Interviewer: What surface does this minibinder cover on its target, cytidylate kinase from Bacteroidaceae?

The target sequence: MPSALLYQMIMQDYEAPLDKSLSYDDALFVAQSRVIRRLAAEKPCVIVGRCADYILKDRPHTLHIFLFGDMKSKTERVISEYGISAAQAPGKITQVDKSRKEHYFHYTGRQWGDSRNYHATFNTSLISTTQVTEALKRIYEEDV

The starting binder: MDDDDDDDDERRRRRRRRRFTIVIEADSDDAGDIATRLKSFLGRIVVFVIDDDGDSYYEVEVE

Designer: It covers largely hydrophobic strands and neighbouring helices. The binder's first strand pairs with the target backbone along Cys45 to Gly49 and His61 to Leu67, while a binder helix lies against the target's Thr129 to Tyr140. All structures and effects on binding described here are computed rather than measured.

Interviewer: With that design as the parent, what does D29S+I34E do?

Designer: Binder Asp29 touches target Arg77, and Ile34 rests on the target's Leu67, Thr129 and Val132. The modelled interface is essentially unchanged, so the parent stays. Ser29 and Glu34 hydrogen-bond to the target's Leu67 backbone and Thr133 respectively, perhaps offsetting a lost bond to Thr124.

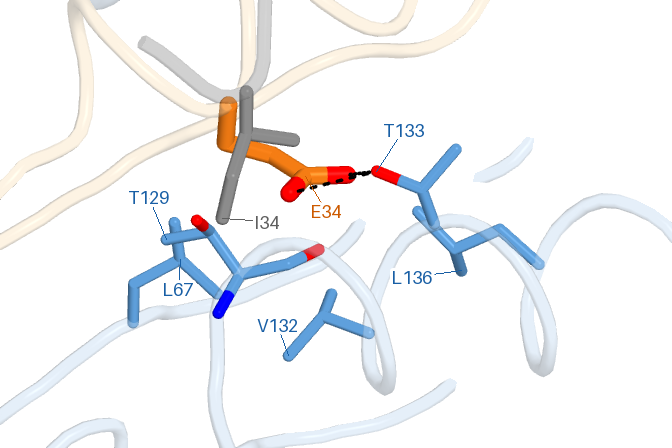
I34E near target Leu67 and Thr133, with the old side chain gray, the new one orange and target residues blue. Each close-up shows one of several predicted models, with close polar atoms joined by dashes; only those that persist from model to model count as bonds in the text.

Interviewer: And R18E+F20Y+S28R?

Designer: Arg18 grazes target His61, Phe20 meets target His61, Thr62 and Tyr140, and Ser28 hydrogen-bonds to target Thr124. The result is level, and none is kept. Tyr20 preserves the ring's contacts; Arg28 adds a bond to target Ser125 but approaches positively charged Arg77.

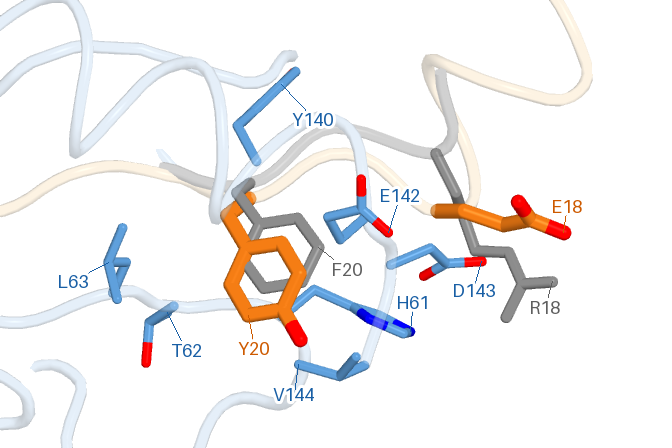
F20Y and R18E near target His61, Thr62 and Tyr140.

Interviewer: What about V23A+G32V?

Designer: Val23, in the first strand, touches target Ala52, Asp53 and His64; helical Gly32 has no consistent partner. The modelled interface improves, making this the parent. Ala23 drops the His64 contact but keeps its backbone pairing, and Val32 stays off the target. The smaller side chain may let the strand settle, though neither mutation is tested alone.

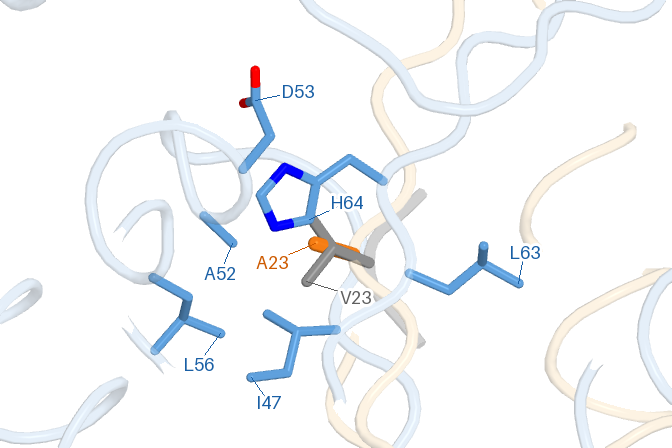
V23A near target Ala52, Asp53 and His64.

Interviewer: How does D29E fare?

Designer: Asp29, at the start of the binder helix, contacts target Arg77 and Tyr82. Little changes, and the parent stands. Glu29 retains both and adds a salt bridge to target Arg100, apparently without net benefit.

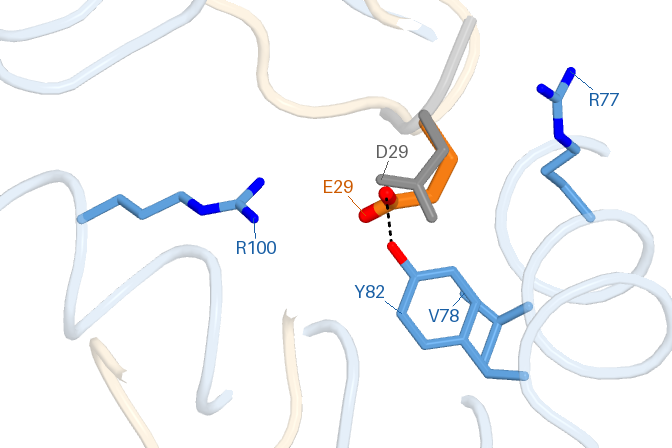
D29E near target Arg77, Tyr82 and Arg100.

Interviewer: What happens with F20W+I24Y+R37K?

Designer: Phe20 lies against target Leu63 and Tyr140, Ile24 against target Val46 and Leu67, and Arg37 bonds to target Thr130. The modelled interface deteriorates sharply. The binder cannot be placed reliably, so crowding of the paired strand by larger rings is only a guess.

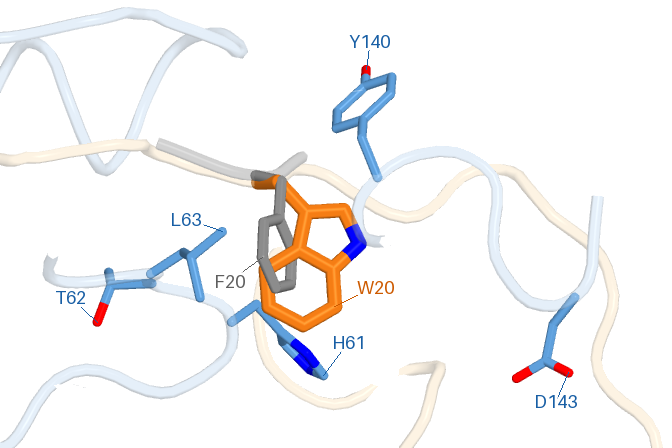
F20W near target His61, Leu63 and Tyr140.

Interviewer: And E25W alone?

Designer: Binder Glu25 hydrogen-bonds to the target's Trp112 and Cys51 backbone. The mutation makes the modelled interface deteriorate, leaving the arrangement uncertain. Tryptophan probably fits poorly, being bulky and unable to accept those bonds.

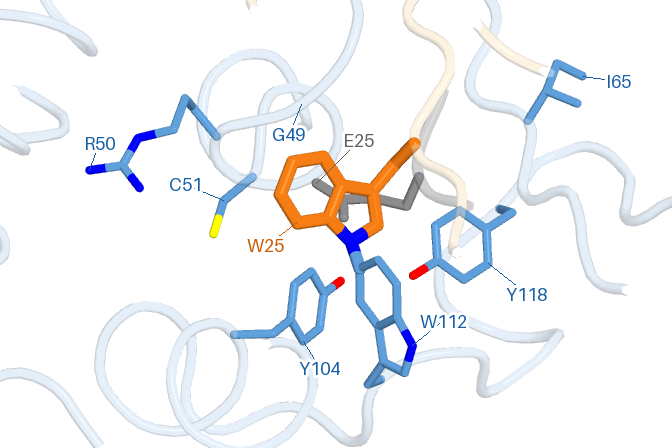
E25W near target Cys51, Tyr104 and Trp112.

Interviewer: What does A31S do?

Designer: Ala31, in the binder helix, just brushes target Val48 and Leu67. Here the modelled interface deteriorates. No dependable placement emerges, but a hydroxyl may be costly to bury among such greasy neighbours.

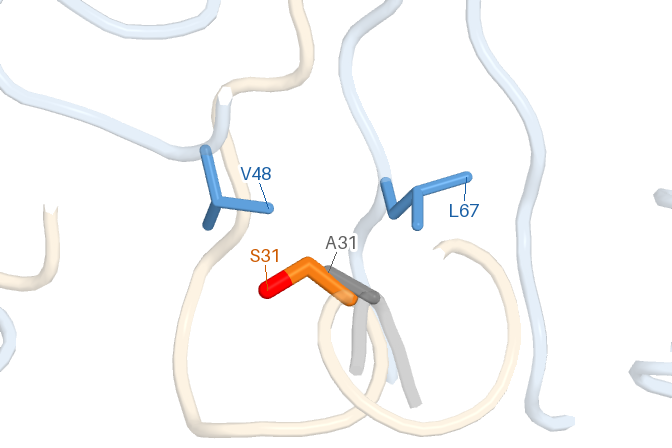
A31S near target Val48 and Leu67.

Interviewer: How about F41D+V47M+F48Y?

Designer: Helical Phe41 leans on target Lys137 and Tyr140. In the second strand, Val47 touches target Val48, and Phe48 reaches target Ile36 and Ile47. The modelled interface holds steady, so the parent remains. Asp41 trades aromatic packing for a salt bridge to Lys137, Met47 makes little contact, and Tyr48 meets target Leu39 and Cys45. Gains and losses may cancel.

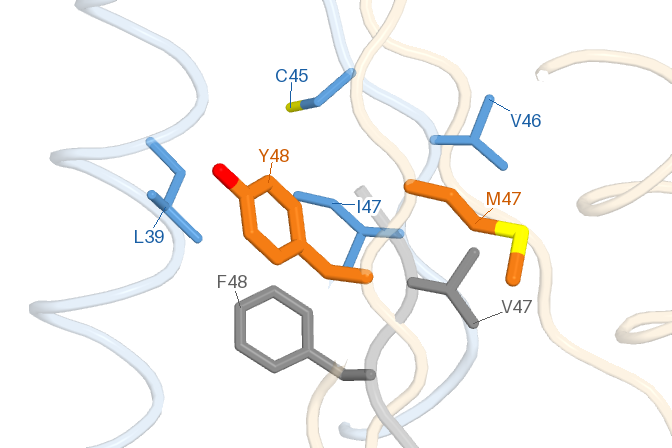
F48Y and V47M near target Leu39, Cys45 and Val46, with the old binder laid onto the new pose.

Interviewer: What comes of T21K+D27R+I45L?

Designer: Thr21 sits against target Ala40, Cys45 and Ile47. In the binder's loops, Asp27 forms a salt bridge with target Lys74, and Ile45 skims target Val46. The modelled interface deteriorates, with no trustworthy geometry. Reversing the charge beside Lys74 or burying a lysine could each be responsible.

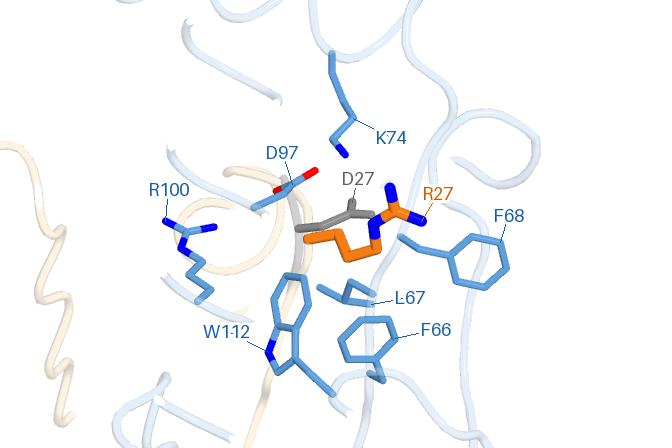
D27R near target Phe68, Lys74 and Asp97.

Interviewer: And T21V?

Designer: Thr21 holds a hydroxyl in that same mostly nonpolar patch. With valine the modelled interface improves, and the mutation is carried forward. Val21 keeps its contacts and adds target Thr62, while binder Phe20 gains a backbone bond to target Cys45. Swapping hydroxyl for methyl likely suits the patch while preserving the branched shape that strands favor.

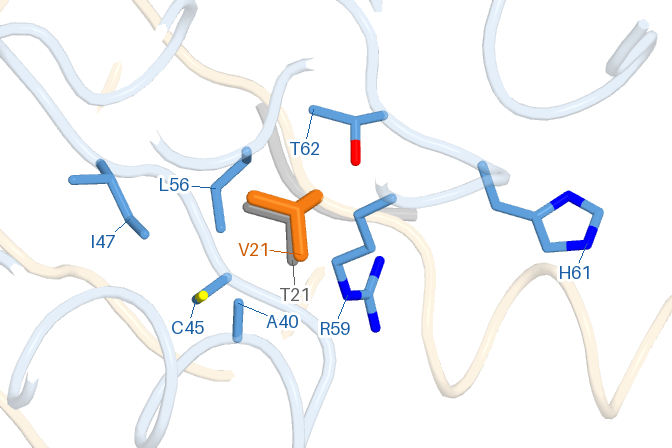
T21V near target Ala40, Cys45, Ile47 and Thr62.

Interviewer: What does the round with V21M+V47M+V60Q show?

Designer: Val21 occupies that patch, Val47 touches target Val48, and third-strand Val60 touches target Leu6. There is no appreciable change, and the parent stays. Met21 extends to target Pro44 and Leu56, while Gln60 loses Leu6, possibly an even exchange.

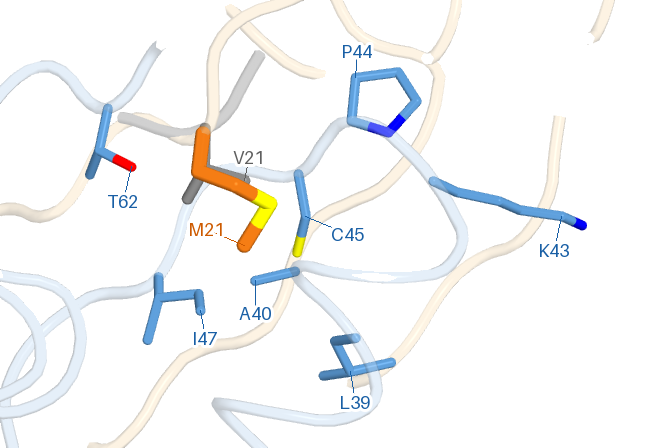
V21M near target Ala40, Pro44 and Ile47.

Interviewer: How does V21A+E25Q+D33Y turn out?

Designer: Val21 fills its patch, Glu25 bonds to target Trp112, and Asp33 pairs with target Arg77. Together these make the modelled interface deteriorate. Ala21 retains only backbone bonds, Gln25 bonds to target Asp53 instead of Trp112, and Tyr33 exchanges the salt bridge for contact with target Thr129. Any of these losses could matter.

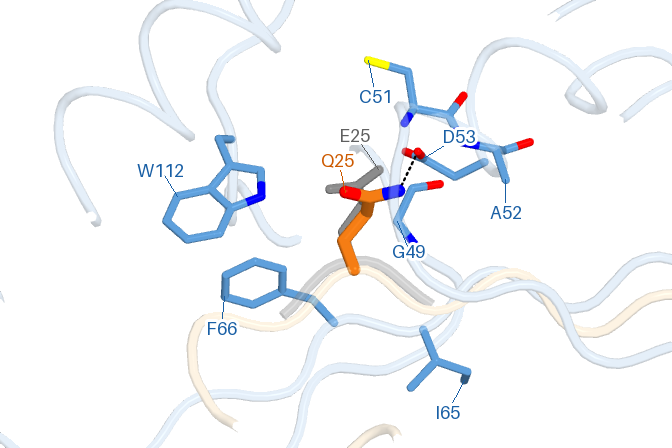
E25Q near target Gly49, Asp53 and Trp112.

Interviewer: And E25D+I34V+F41R?

Designer: Glu25 lies among target Phe66, Tyr104 and Trp112, Ile34 on target Thr129 and Val132, and Phe41 on target Lys137 and Tyr140. The modelled interface improves, and all three enter the parent. The binder shifts: Asp25 keeps the Trp112 bond, Val34 reaches target Leu67, and Arg41 forms a salt bridge with target Glu134, despite nearby Lys137. Shorter side chains may allow closer seating, but the credit cannot be divided.

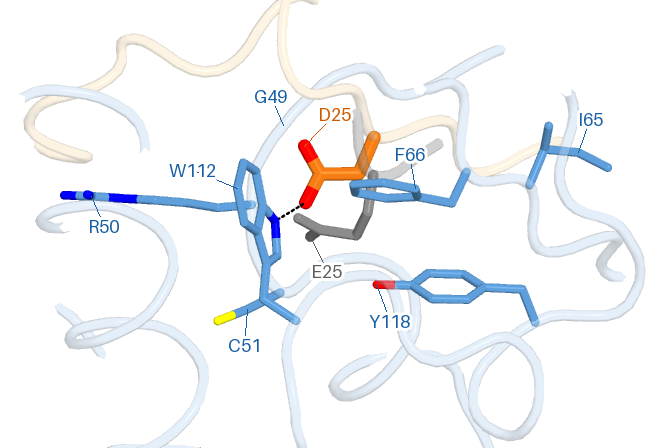
E25D near target Phe66, Trp112 and Tyr118.

Interviewer: What about V21I+D29M+V46I?

Designer: Val21's partners include target Ile47, Asp29 bonds to target Tyr82, and binder Val46 touches target Lys43. This time the modelled interface deteriorates. Ile21 gains target Pro44 but loses Ile47, Met29 replaces the hydrogen bond with packing, and Ile46 keeps its contacts. Binder Tyr57 also leaves target Val35 and Leu39, which may contribute.

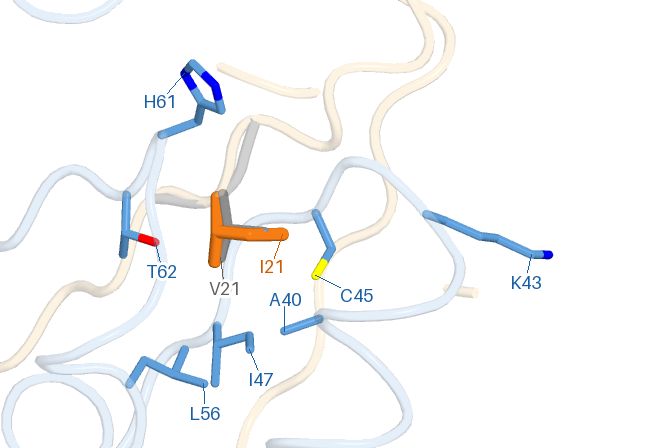
V21I near target Ala40, Cys45 and Ile47.

Interviewer: What is the effect of A35V?

Designer: Ala35, in the binder helix, rests on target Val46. With the substitution, the modelled interface deteriorates. Val35 only grazes target Val46 and Val48, and binder Ile50 loses its backbone bond to Val48. The extra bulk may disturb strand pairing, and valine generally suits helices less well.

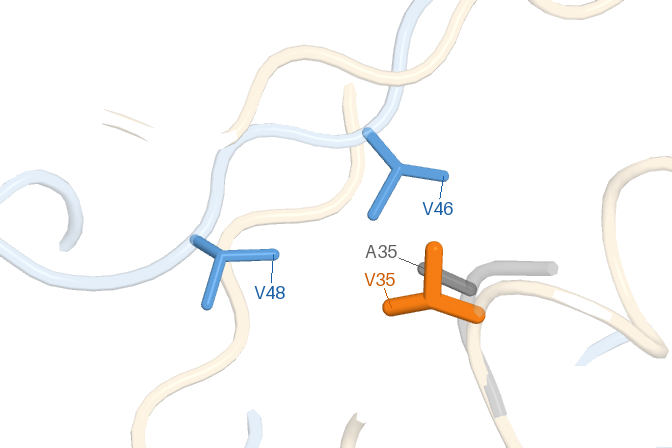
A35V near target Val46 and Val48.

Interviewer: And F20M+I24W+E61F?

Designer: Phe20 touches target Leu63 and Tyr140, Ile24 nestles among target Val46, Ile65 and Leu67, and Glu61 has no stable partner. The modelled interface deteriorates severely. The binder moves, Trp24 makes only glancing contacts, and binder Val21 loses much of its packing. Met20 still reaches Leu63 and Tyr140, and Phe61 remains unengaged. Both large setbacks put a ring at position 24, suggesting limited room, though neither isolates it.

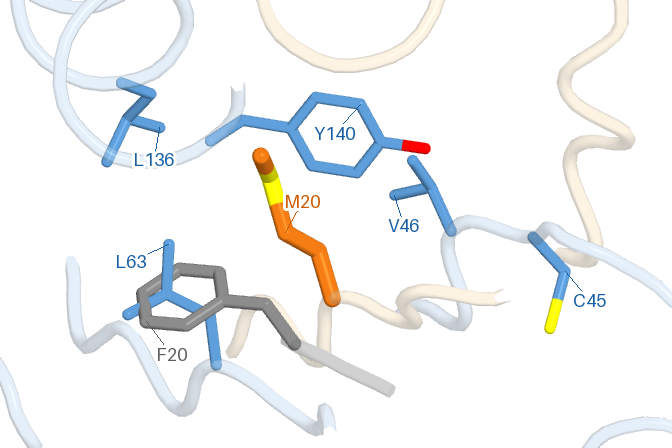
F20M near target Leu63, Leu136 and Tyr140, with the old binder laid onto the new pose.

Interviewer: How does D33E+F48Y+D55Y fare?

Designer: Asp33 pairs with target Arg77, Phe48 lies on target Leu39 and Cys45, and loop residue Asp55 touches target Leu28. The modelled interface improves, giving a new parent. Glu33 keeps the salt bridge and adds a bond to target Thr129, while Tyr48 matches the old contacts. Tyr55 adds packing against target Tyr24 and a backbone bond to target Ile10. Longer reach at 33 and 55 is a plausible but unisolated cause.

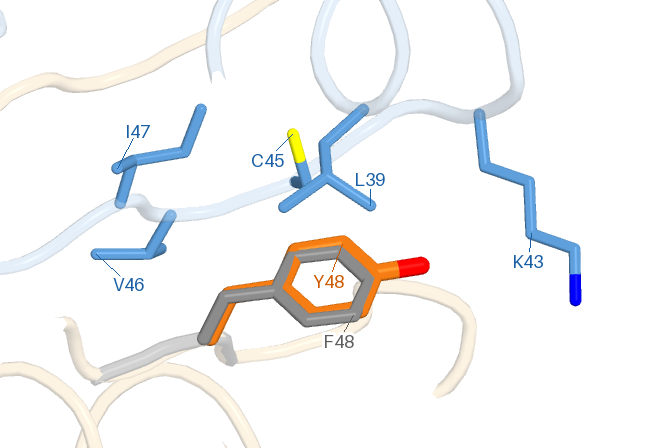
F48Y near target Leu39, Cys45 and Val46.

Interviewer: What about M1F+D30E+V47I?

Designer: Met1 has no lasting contact, Asp30 bonds to target Arg77 and Thr124, and Val47 touches target Val46. The modelled interface deteriorates. Phe1 stays free, Glu30 loses the Arg77 salt bridge, and binder Ile47 scarcely reaches Val46. That bridge may depend on aspartate's shorter length.

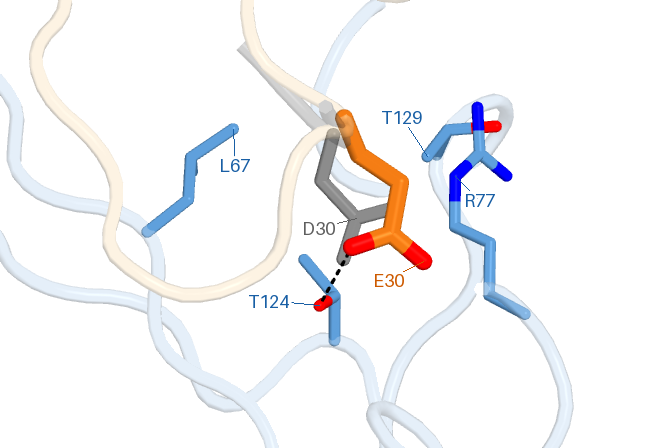
D30E near target Arg77, Thr124 and Thr129.

Interviewer: Which design comes out best overall?

Designer: The one carrying T21V+V23A+E25D+G32V+D33E+I34V+F41R+F48Y+D55Y. Its interface is confidently predicted and, in the model, greatly improved over the start.

Its sequence: MDDDDDDDDERRRRRRRRRFVIAIDADSDDAVEVATRLKSRLGRIVVYVIDDDGYSYYEVEVE

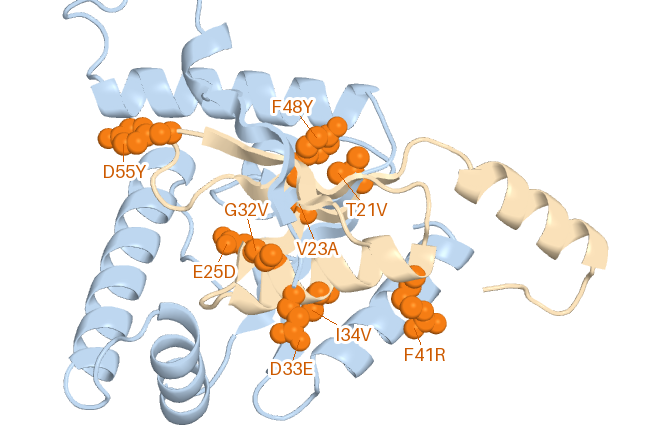
The whole final complex, with the target pale blue, the binder pale orange and side chains that differ from the start as orange spheres.

Interviewer: So what does this target want from a binder?

Designer: The predictions favor backbone pairing through binder positions 20 to 27 and 46 to 50, with compact side chains along the first strand. Valine at 21 has the clearest support, because it helps alone. The best design also has phenylalanine at 20, alanine at 23, isoleucine at 24 and alanines at 31 and 35, where the helix faces the target's strands.

Around that core, they favor acidic groups: Asp25 toward target Trp112, Asp27 toward target Lys74, and Asp30 and Glu33 toward target Arg77. Binder Val34, Arg41, Tyr48 and Tyr55 are supported only in combination. The predictions argue against tryptophan at 25, serine at 31 and valine at 35, and, less directly, against large rings at 24 and positive charge at 21 or 27.